Mutating a minibinder against ribosomal protein uL24

The target was large ribosomal subunit protein uL24 from Methanococcus maripaludis.

Target sequence: MVLTNSKQPRKQRKALYNAPLHLRNSVMAAMLSKELKEKFNKNSLPVKKGDTVKVLRGNFKGIEGEVSKVDYAGYKIIVEGVVNKKQDGTETAYPIHPSNVMITKLDESDEKRFKNSSN

Starting binder sequence: ESELMRIFNAFSEAFMEALRTADSEDEYEFREQRLDKFESNLRYMRRESRGDREMQAEIRYALRRLRRYRRMLRRERREFRRRERRRRQQ

This is the structural model for those sequences.
């Protein structure tokens, strides 16, 4: 119980609270296109709804589409055009890992994404 | 299952799915940096969670797995570079 009176509880609690978010952001990150790398001086950013991405590998390689949903519970994204066709012809979204896409266009509506564009 | 292990399992699944698929040095560099960032965050968490034995065990497990992933990635990168050298000779 002595630890509850430490002058470091706020620092420890902040660090432990933020660590899963930092890990999650690294899992949710996708490579930036060459143009975006140069513009923002970063190799990657966490994917956001509204970004345009190009699928880099798998059955959907080459498809370029807008991100319609970011699933933080499943660590996946939904991209327009990335779907499975069922036997009856209906289409279902095929969630993909963000590390398997490249961001080609950013949704710039969130100005905080771009502040301090350092790595 | 803890939040840390859920995140690590998602990272692992993505890593394994993408293994042997990179077509450029930029993508290998991205994947190396991805491993580096995840490891750095784990090491930070290890320092800040010394009183949490379960989290410490989970972090040690994840760090062991990351070392294996890095070796696998570096092998793939070397094989990619060999293929690129042969292609240039044609």
């Amino acid at each position: 119980m002595v630890l509850t009176n430490s002058k470091q509880p706020r620092k420890q609690r902040k660090a432990l609270y933020n660590a899963p978010l930092h890990l999650r952001n690294s899992v949710m990150a996708a490579m930036l296109s060459k143009e975006l790398k140069e513009k923002f001086n970063k190799n990657s950013l966490p994917v956001k709804k509204g970004d345009t991405v190009k699928v880099l590998r798998g059955n959907f390689k080459g498809i370029e589409g807008e991100v319609s949903k970011v699933d933080y519970a499943g660590y996946k994204i939904i991209v327009e055009g990335v779907v499975n066709k069922k036997q009856d012809g209906t289409e279902t979204a095929y969630p993909i890992h963000p590390s398997n896409v490249m961001i080609t266009k950013l949704d710039e509506s969130d100005e905080k994404r771009f502040k301090n564009s350092s790595n | 299952e803890s939040e840390l292990m859920r995140i690590f399992n998602a990272f692992s699944e993505a890593f394994m799915e993408a293994l042997r698929t990179a077509d450029s040095e930029d993508e290998y560099e991205f994947r190396e940096q991805r491993l580096d960032k995840f490891e750095s965050n784990l090491r930070y968490m290890r320092r800040e969670s010394r009183g949490d034995r379960e989290m410490q065990a989970e972090i040690r497990y994840a760090l062991r797995r990351l070392r294996r992933y890095r070796r696998m990635l570096r092998r793939e990168r070397r094989e990619f570079r060999r293929r690129e050298r042969r292609r240039r000779q044609q």

All structures and binding outcomes here were computed predictions, not measurements.

The first mutant, N41I, changed binder Asn41, which lay against target Leu23. Next to the starting design, the initial incumbent, it was predicted to bind equally well. Ile41 also reached target His22, but hydrogen bonds to target Tyr75 and Asn100 disappeared, perhaps cancelling any benefit.

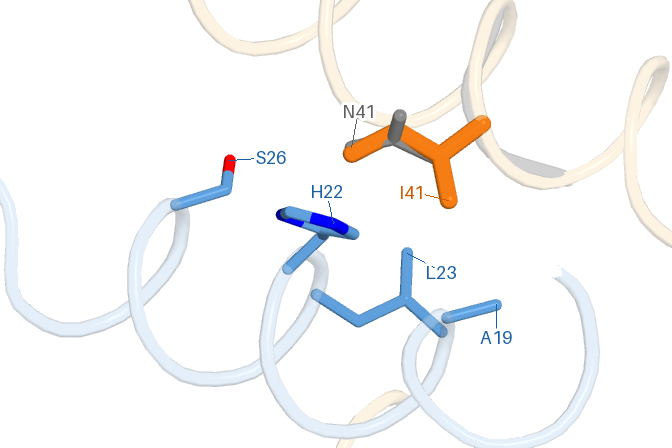
N41I near target His22 and Leu23, with the old side chain gray, the new one orange and target residues blue. Only one of the repeated predictions is pictured each time, with dashes for its possible hydrogen bonds; only those that persist from model to model count as bonds in the text.

A18G, R34Q and N41I came together. Binder Ala18 had touched target Arg57, Arg34 the target's Val27 backbone and Ser99, and Asn41 its Leu23. With these mutations, predicted affinity stayed where it was. Gly18 and Gln34 only grazed the target, and a salt bridge to its Arg57 broke, possibly offsetting added packing on its His22 and Ala29.

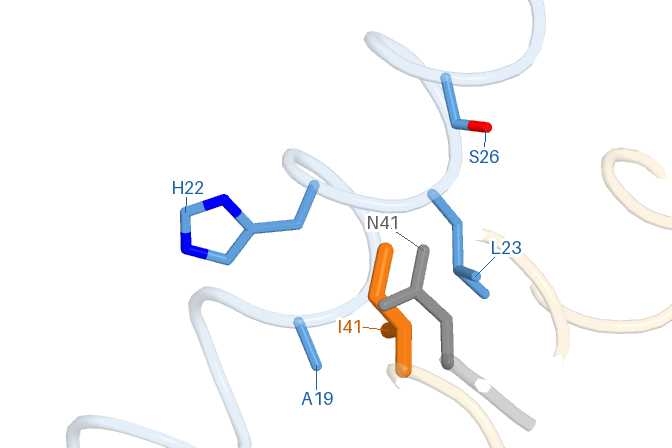
N41I with target Ala19, His22, Leu23 and Ser26.

A18G, T21G and R31F surrounded target Arg57, which binder Ala18 had touched, Thr21 had hydrogen-bonded and Arg31 had approached with a like charge. The predicted outcome against the incumbent was a gain, and all three were kept. Phe31 rested on that arginine while the glycines hardly reached it. Relief of charge repulsion is a plausible cause, though no mutation was tested alone.

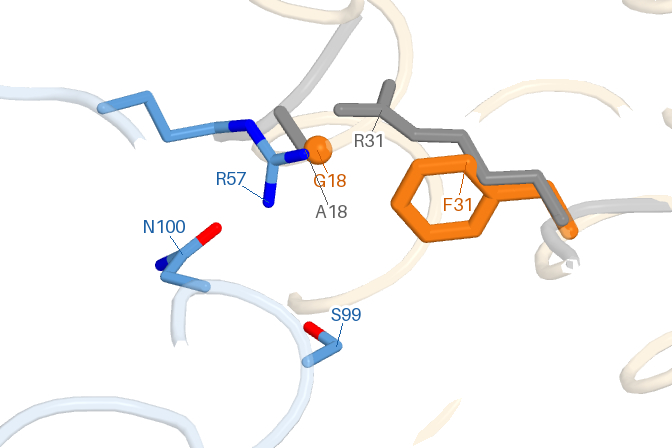
R31F and A18G with target Arg57, Ser99 and Asn100.

I7Y enlarged binder Ile7, which sat among target Pro20, Leu23 and Tyr75. The mutant was modelled as a looser binder than the incumbent. Tyr7 added target Arg24, but binder Phe11 left target Val27, suggesting that the ring disturbed neighboring packing.

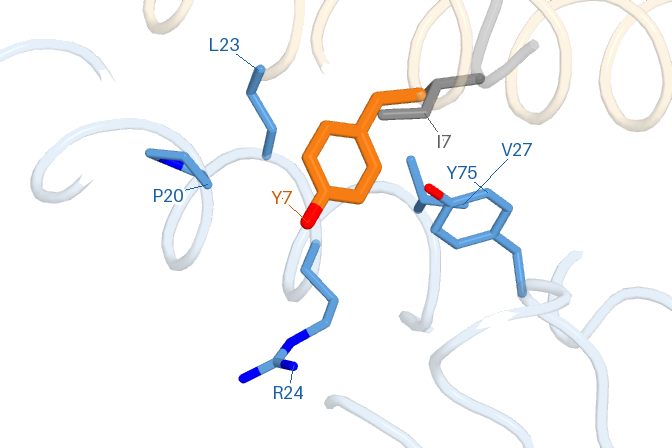
I7Y with target Pro20, Leu23, Arg24 and Tyr75.

A14T altered binder Ala14, which touched target His97. Predicted binding remained comparable. Thr14 made the same contact, so its extra methyl and hydroxyl apparently offered little.

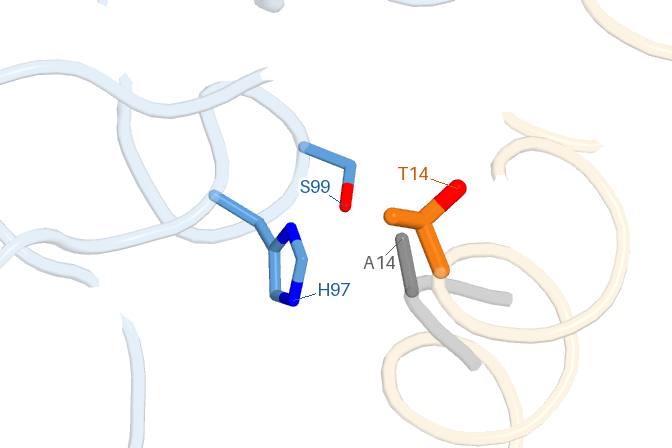
A14T with target His97 and Ser99.

K37N, N41L and E48Q were combined. Binder Lys37 had grazed target Ser26, Asn41 had rested on target Leu23, and Glu48 had brushed target Gln12. Next to the incumbent, this mutant was predicted to bind far worse. Leu41 still met target Leu23, but the binder shifted and its Ile7 lost all three partners. Losing that hydrophobic anchor probably mattered, though the local contacts did not explain the move.

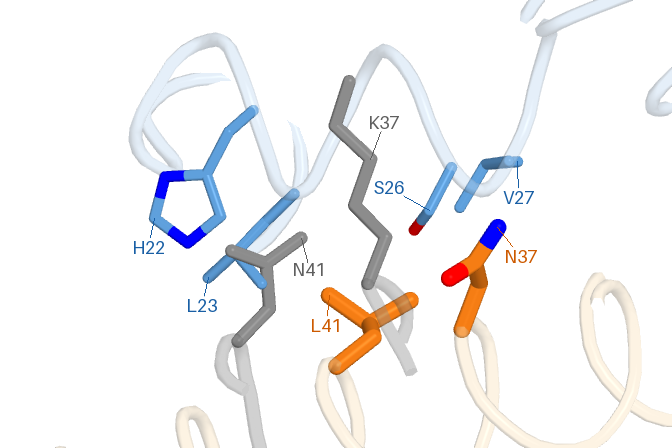
N41L and K37N with target Leu23 and Ser26.

I7Y, N41W and E48A replaced binder Ile7, on target Pro20, Leu23 and Tyr75, along with Asn41, on target Leu23, and Glu48, near target Gln12. With these mutations, computed affinity fell sharply. The binder moved, putting its Tyr7 against target Tyr72 and Ala73, Trp41 on target Tyr17 and Ala48 on target Leu16. Two large rings may have been too much to fit around the target's Leu23.

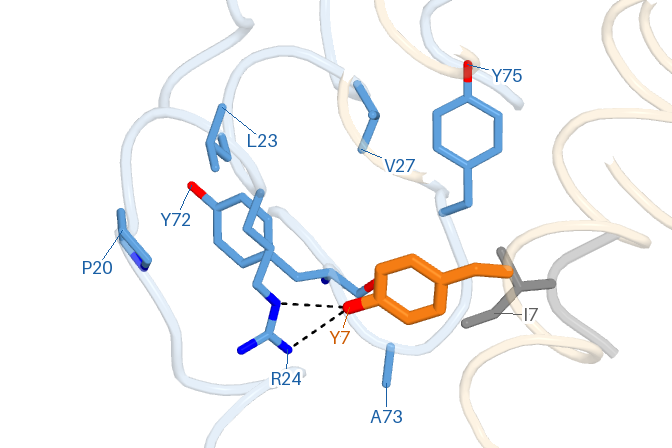
I7Y with target Arg24, Tyr72, Ala73 and Tyr75.

E48Q alone neutralized binder Glu48, which scarcely reached target Gln12. The predicted outcome against the incumbent was a wash. Gln48 settled on target Ala15. The charge seemed dispensable, and this mutation by itself did not account for the earlier loss alongside K37N and N41L.

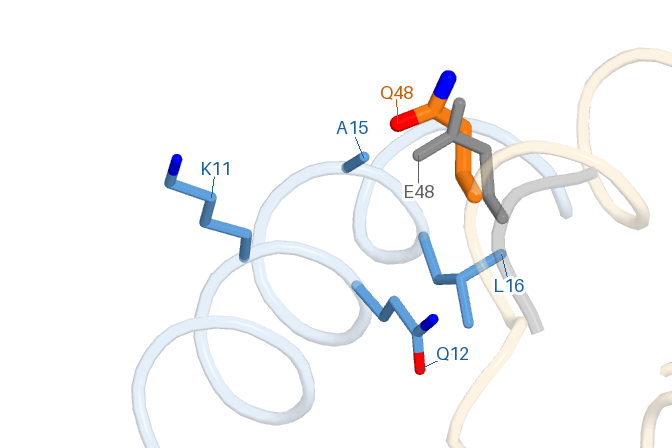
E48Q with target Gln12 and Ala15.

F38R put a charge in place of binder Phe38, which leaned on target Leu23. The result was a looser predicted binder than the incumbent. Arg38 hydrogen-bonded to the target's Ser26 and Leu23 backbone, while binder Phe11 lost target Val27. Polar bonds were probably poor compensation for an aromatic ring on this hydrophobic patch.

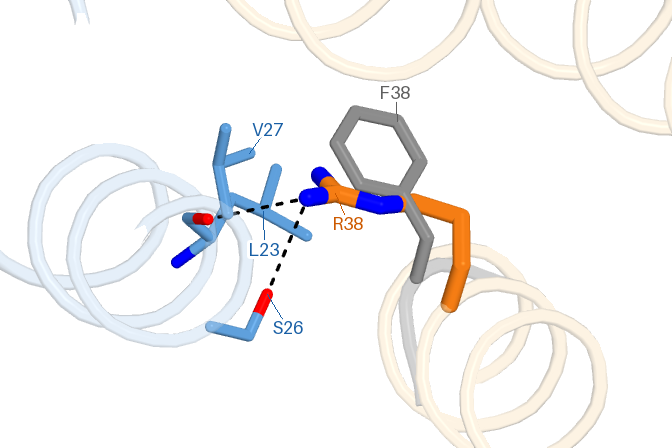
F38R with target Leu23, Ser26 and Val27.

I7W revisited binder Ile7 and its seat on target Pro20, Leu23 and Tyr75. Modelled binding deteriorated. Trp7 spread across target Ala19 through Arg24 and hydrogen-bonded to target Tyr75, but binder Met45 came off target Leu23. As with tyrosine, a wider footprint apparently did not mean a better fit.

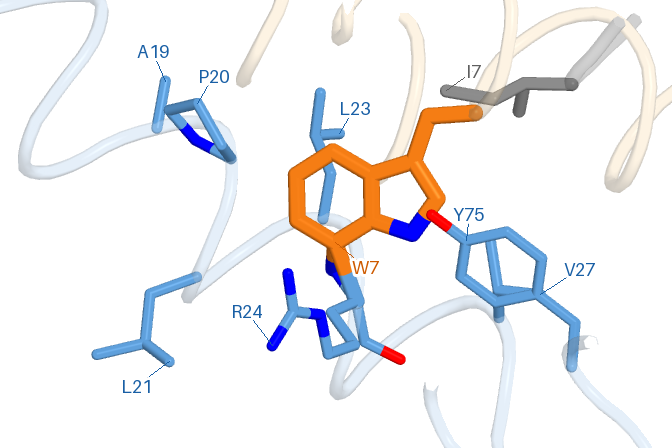
I7W with target Pro20, Leu23, Arg24 and Tyr75.

E3F, I7W and F30W were tried jointly. Binder Glu3 had skimmed target Pro20, Ile7 had occupied its usual patch, and Phe30 had covered target Ala29, Ala30, Met31, Ser44 and Ser99. Next to the incumbent, the mutant was expected to bind much worse. Phe3 found target Ala19, but Trp7 lost target Pro20 and Trp30 lost target Ala29 and Ser44. Excess bulk at two packing sites is a likely reason, although only I7W had been tested separately.

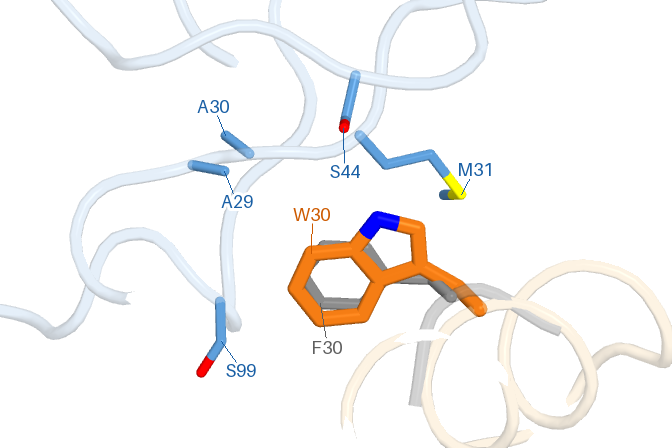
F30W with target Ala29, Ala30, Met31, Ser44 and Ser99.

Q33E changed binder Gln33, which touched and hydrogen-bonded to target Asn43. With it, predicted affinity rose slightly, and the mutant became the incumbent. Binder Glu33 and Arg34 both now bonded to target Ser44. The carboxylate may have suited that hydroxyl and helped position the neighboring arginine.

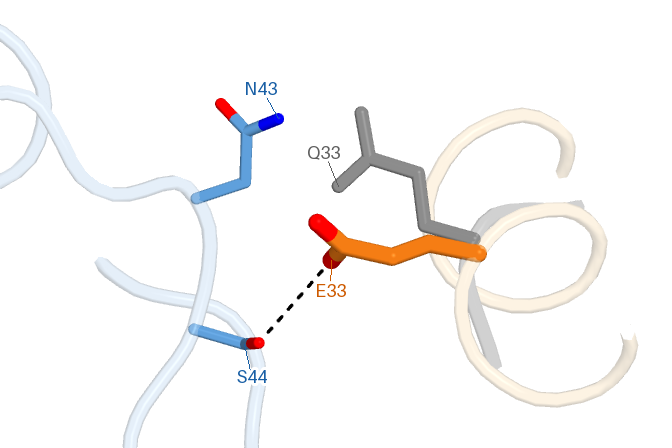
Q33E with target Asn43 and Ser44.

D26Y replaced binder Asp26, the salt-bridge partner of target Lys37. The computed outcome against the incumbent was a loss. Tyr26 lay against target Met31, Lys34 and Lys37 and bonded to the target's Leu32 backbone. These contacts seemed worth less than the charge pair, although that pair had also vanished in E48Q without penalty.

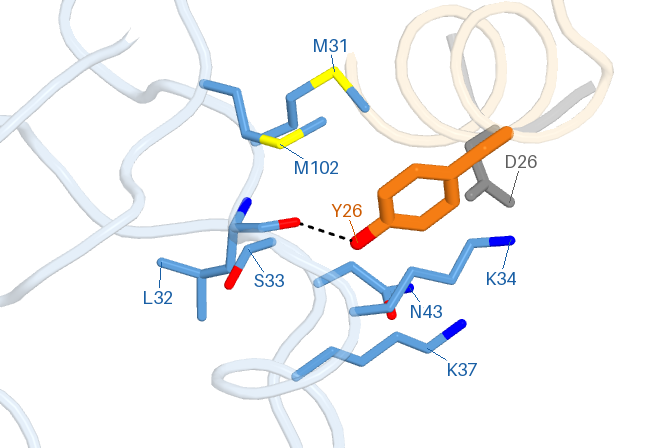
D26Y with target Met31, Leu32, Lys34 and Lys37.

E33R, R34M and N41L formed the next mutant. Binder Glu33 and Arg34 had shared target Ser44, the arginine also meeting target Ser26 and Ala29, while Asn41 had touched target His22 and Leu23. It was modelled as a looser binder than the incumbent. The binder repositioned, leaving Arg33 without a stable partner, Met34 on target Ser99 and Leu41 on target Val27. Lost hydrogen bonds may have been responsible, but N41L had also appeared in an earlier displaced mutant.

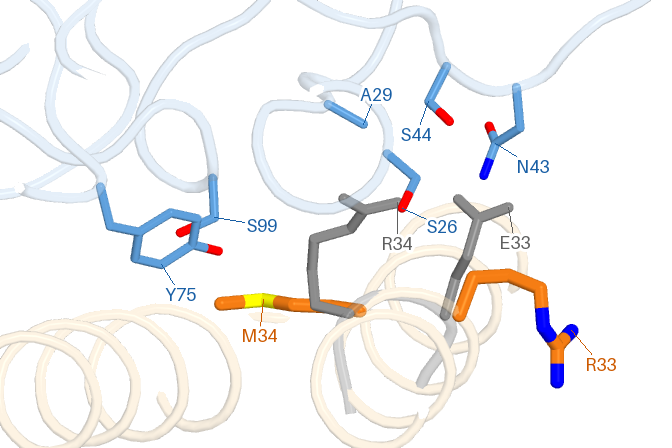
R34M and E33R with target Ser26, Ala29, Ser44 and Ser99.

F30Y added a hydroxyl to binder Phe30, which covered target Ala29 through Met31, Ser44 and Ser99. Predicted binding remained comparable. Tyr30 kept all those partners and bonded to the target's Ala29 backbone, suggesting that the ring did most of the work.

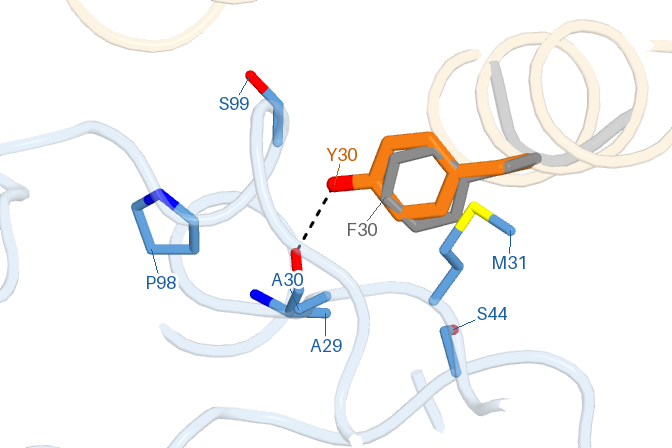
F30Y with target Ala29, Met31, Ser44 and Ser99.

I7W was repeated on the incumbent carrying Q33E, where binder Ile7 still met target Pro20, Leu23 and Tyr75. Next to that design, it was predicted to bind worse. Trp7 retained those partners, reached target Arg24 and bonded to target Tyr75. The contacts did not explain the loss, but it matched the other aromatic replacements here.

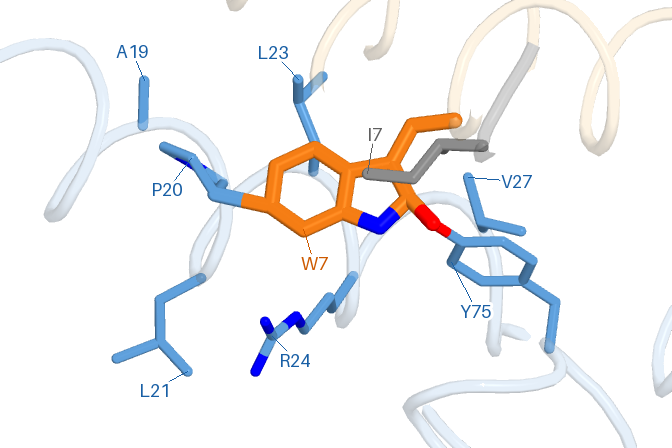
I7W with target Pro20, Leu23, Arg24 and Tyr75.

A14G removed the methyl of binder Ala14, which rested on target His97. With it, predicted affinity rose, and the mutation was kept. The backbones of binder Gly14 and Ala10 bonded to target Ser99 and His97 respectively, and binder Glu13 formed a salt bridge with target Lys76. Glycine probably let the helix approach more closely than alanine or threonine allowed.

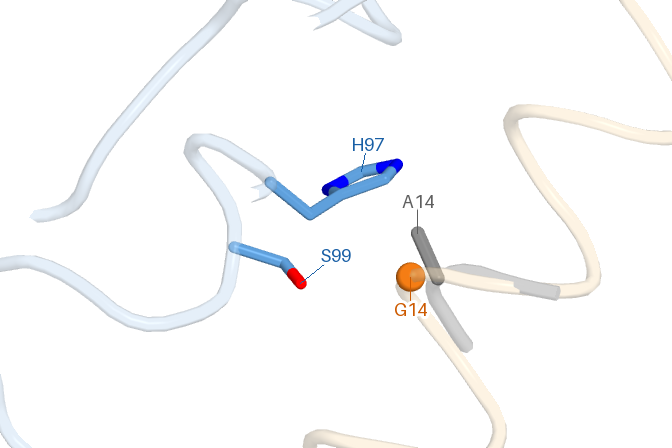
A14G with target His97 and Ser99.

The best design carried A14G, A18G, T21G, R31F and Q33E. It was predicted to bind far better than the start, with a confidently modelled interface.

Final binder sequence: ESELMRIFNAFSEGFMEGLRGADSEDEYEFFEERLDKFESNLRYMRRESRGDREMQAEIRYALRRLRRYRRMLRRERREFRRRERRRRQQ

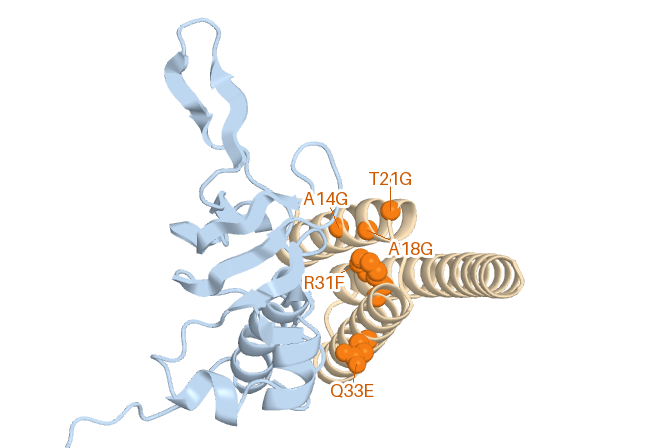
The final complex, with the target pale blue, the binder pale orange and side chains that differ from the start as orange spheres.

Overall, the predictions favored two hydrophobic anchors. Binder Ile7, Phe11, Phe38 and Met45 together covered target Pro20, Leu23, Val27 and Tyr75, while phenylalanine or tyrosine at binder position 30 covered target Ala29 through Met31. They also favored glycine at binder position 14 and, as a group, glycines at 18 and 21 with an uncharged ring at 31. Polar support came from binder Glu13, Asp26 and Glu27, paired with target Lys76, Lys37 and Arg57 respectively, and from binder Arg34 bonding to target Ser26 and Ser44, with glutamate slightly preferred beside it at 33.

The predictions disfavored large aromatics at binder position 7, arginine at 38 and tyrosine at 26, even when these added contacts. More tentatively, they argued against positive charge near target Arg57 and against the combinations containing leucine or tryptophan at binder position 41, all of which displaced the binder.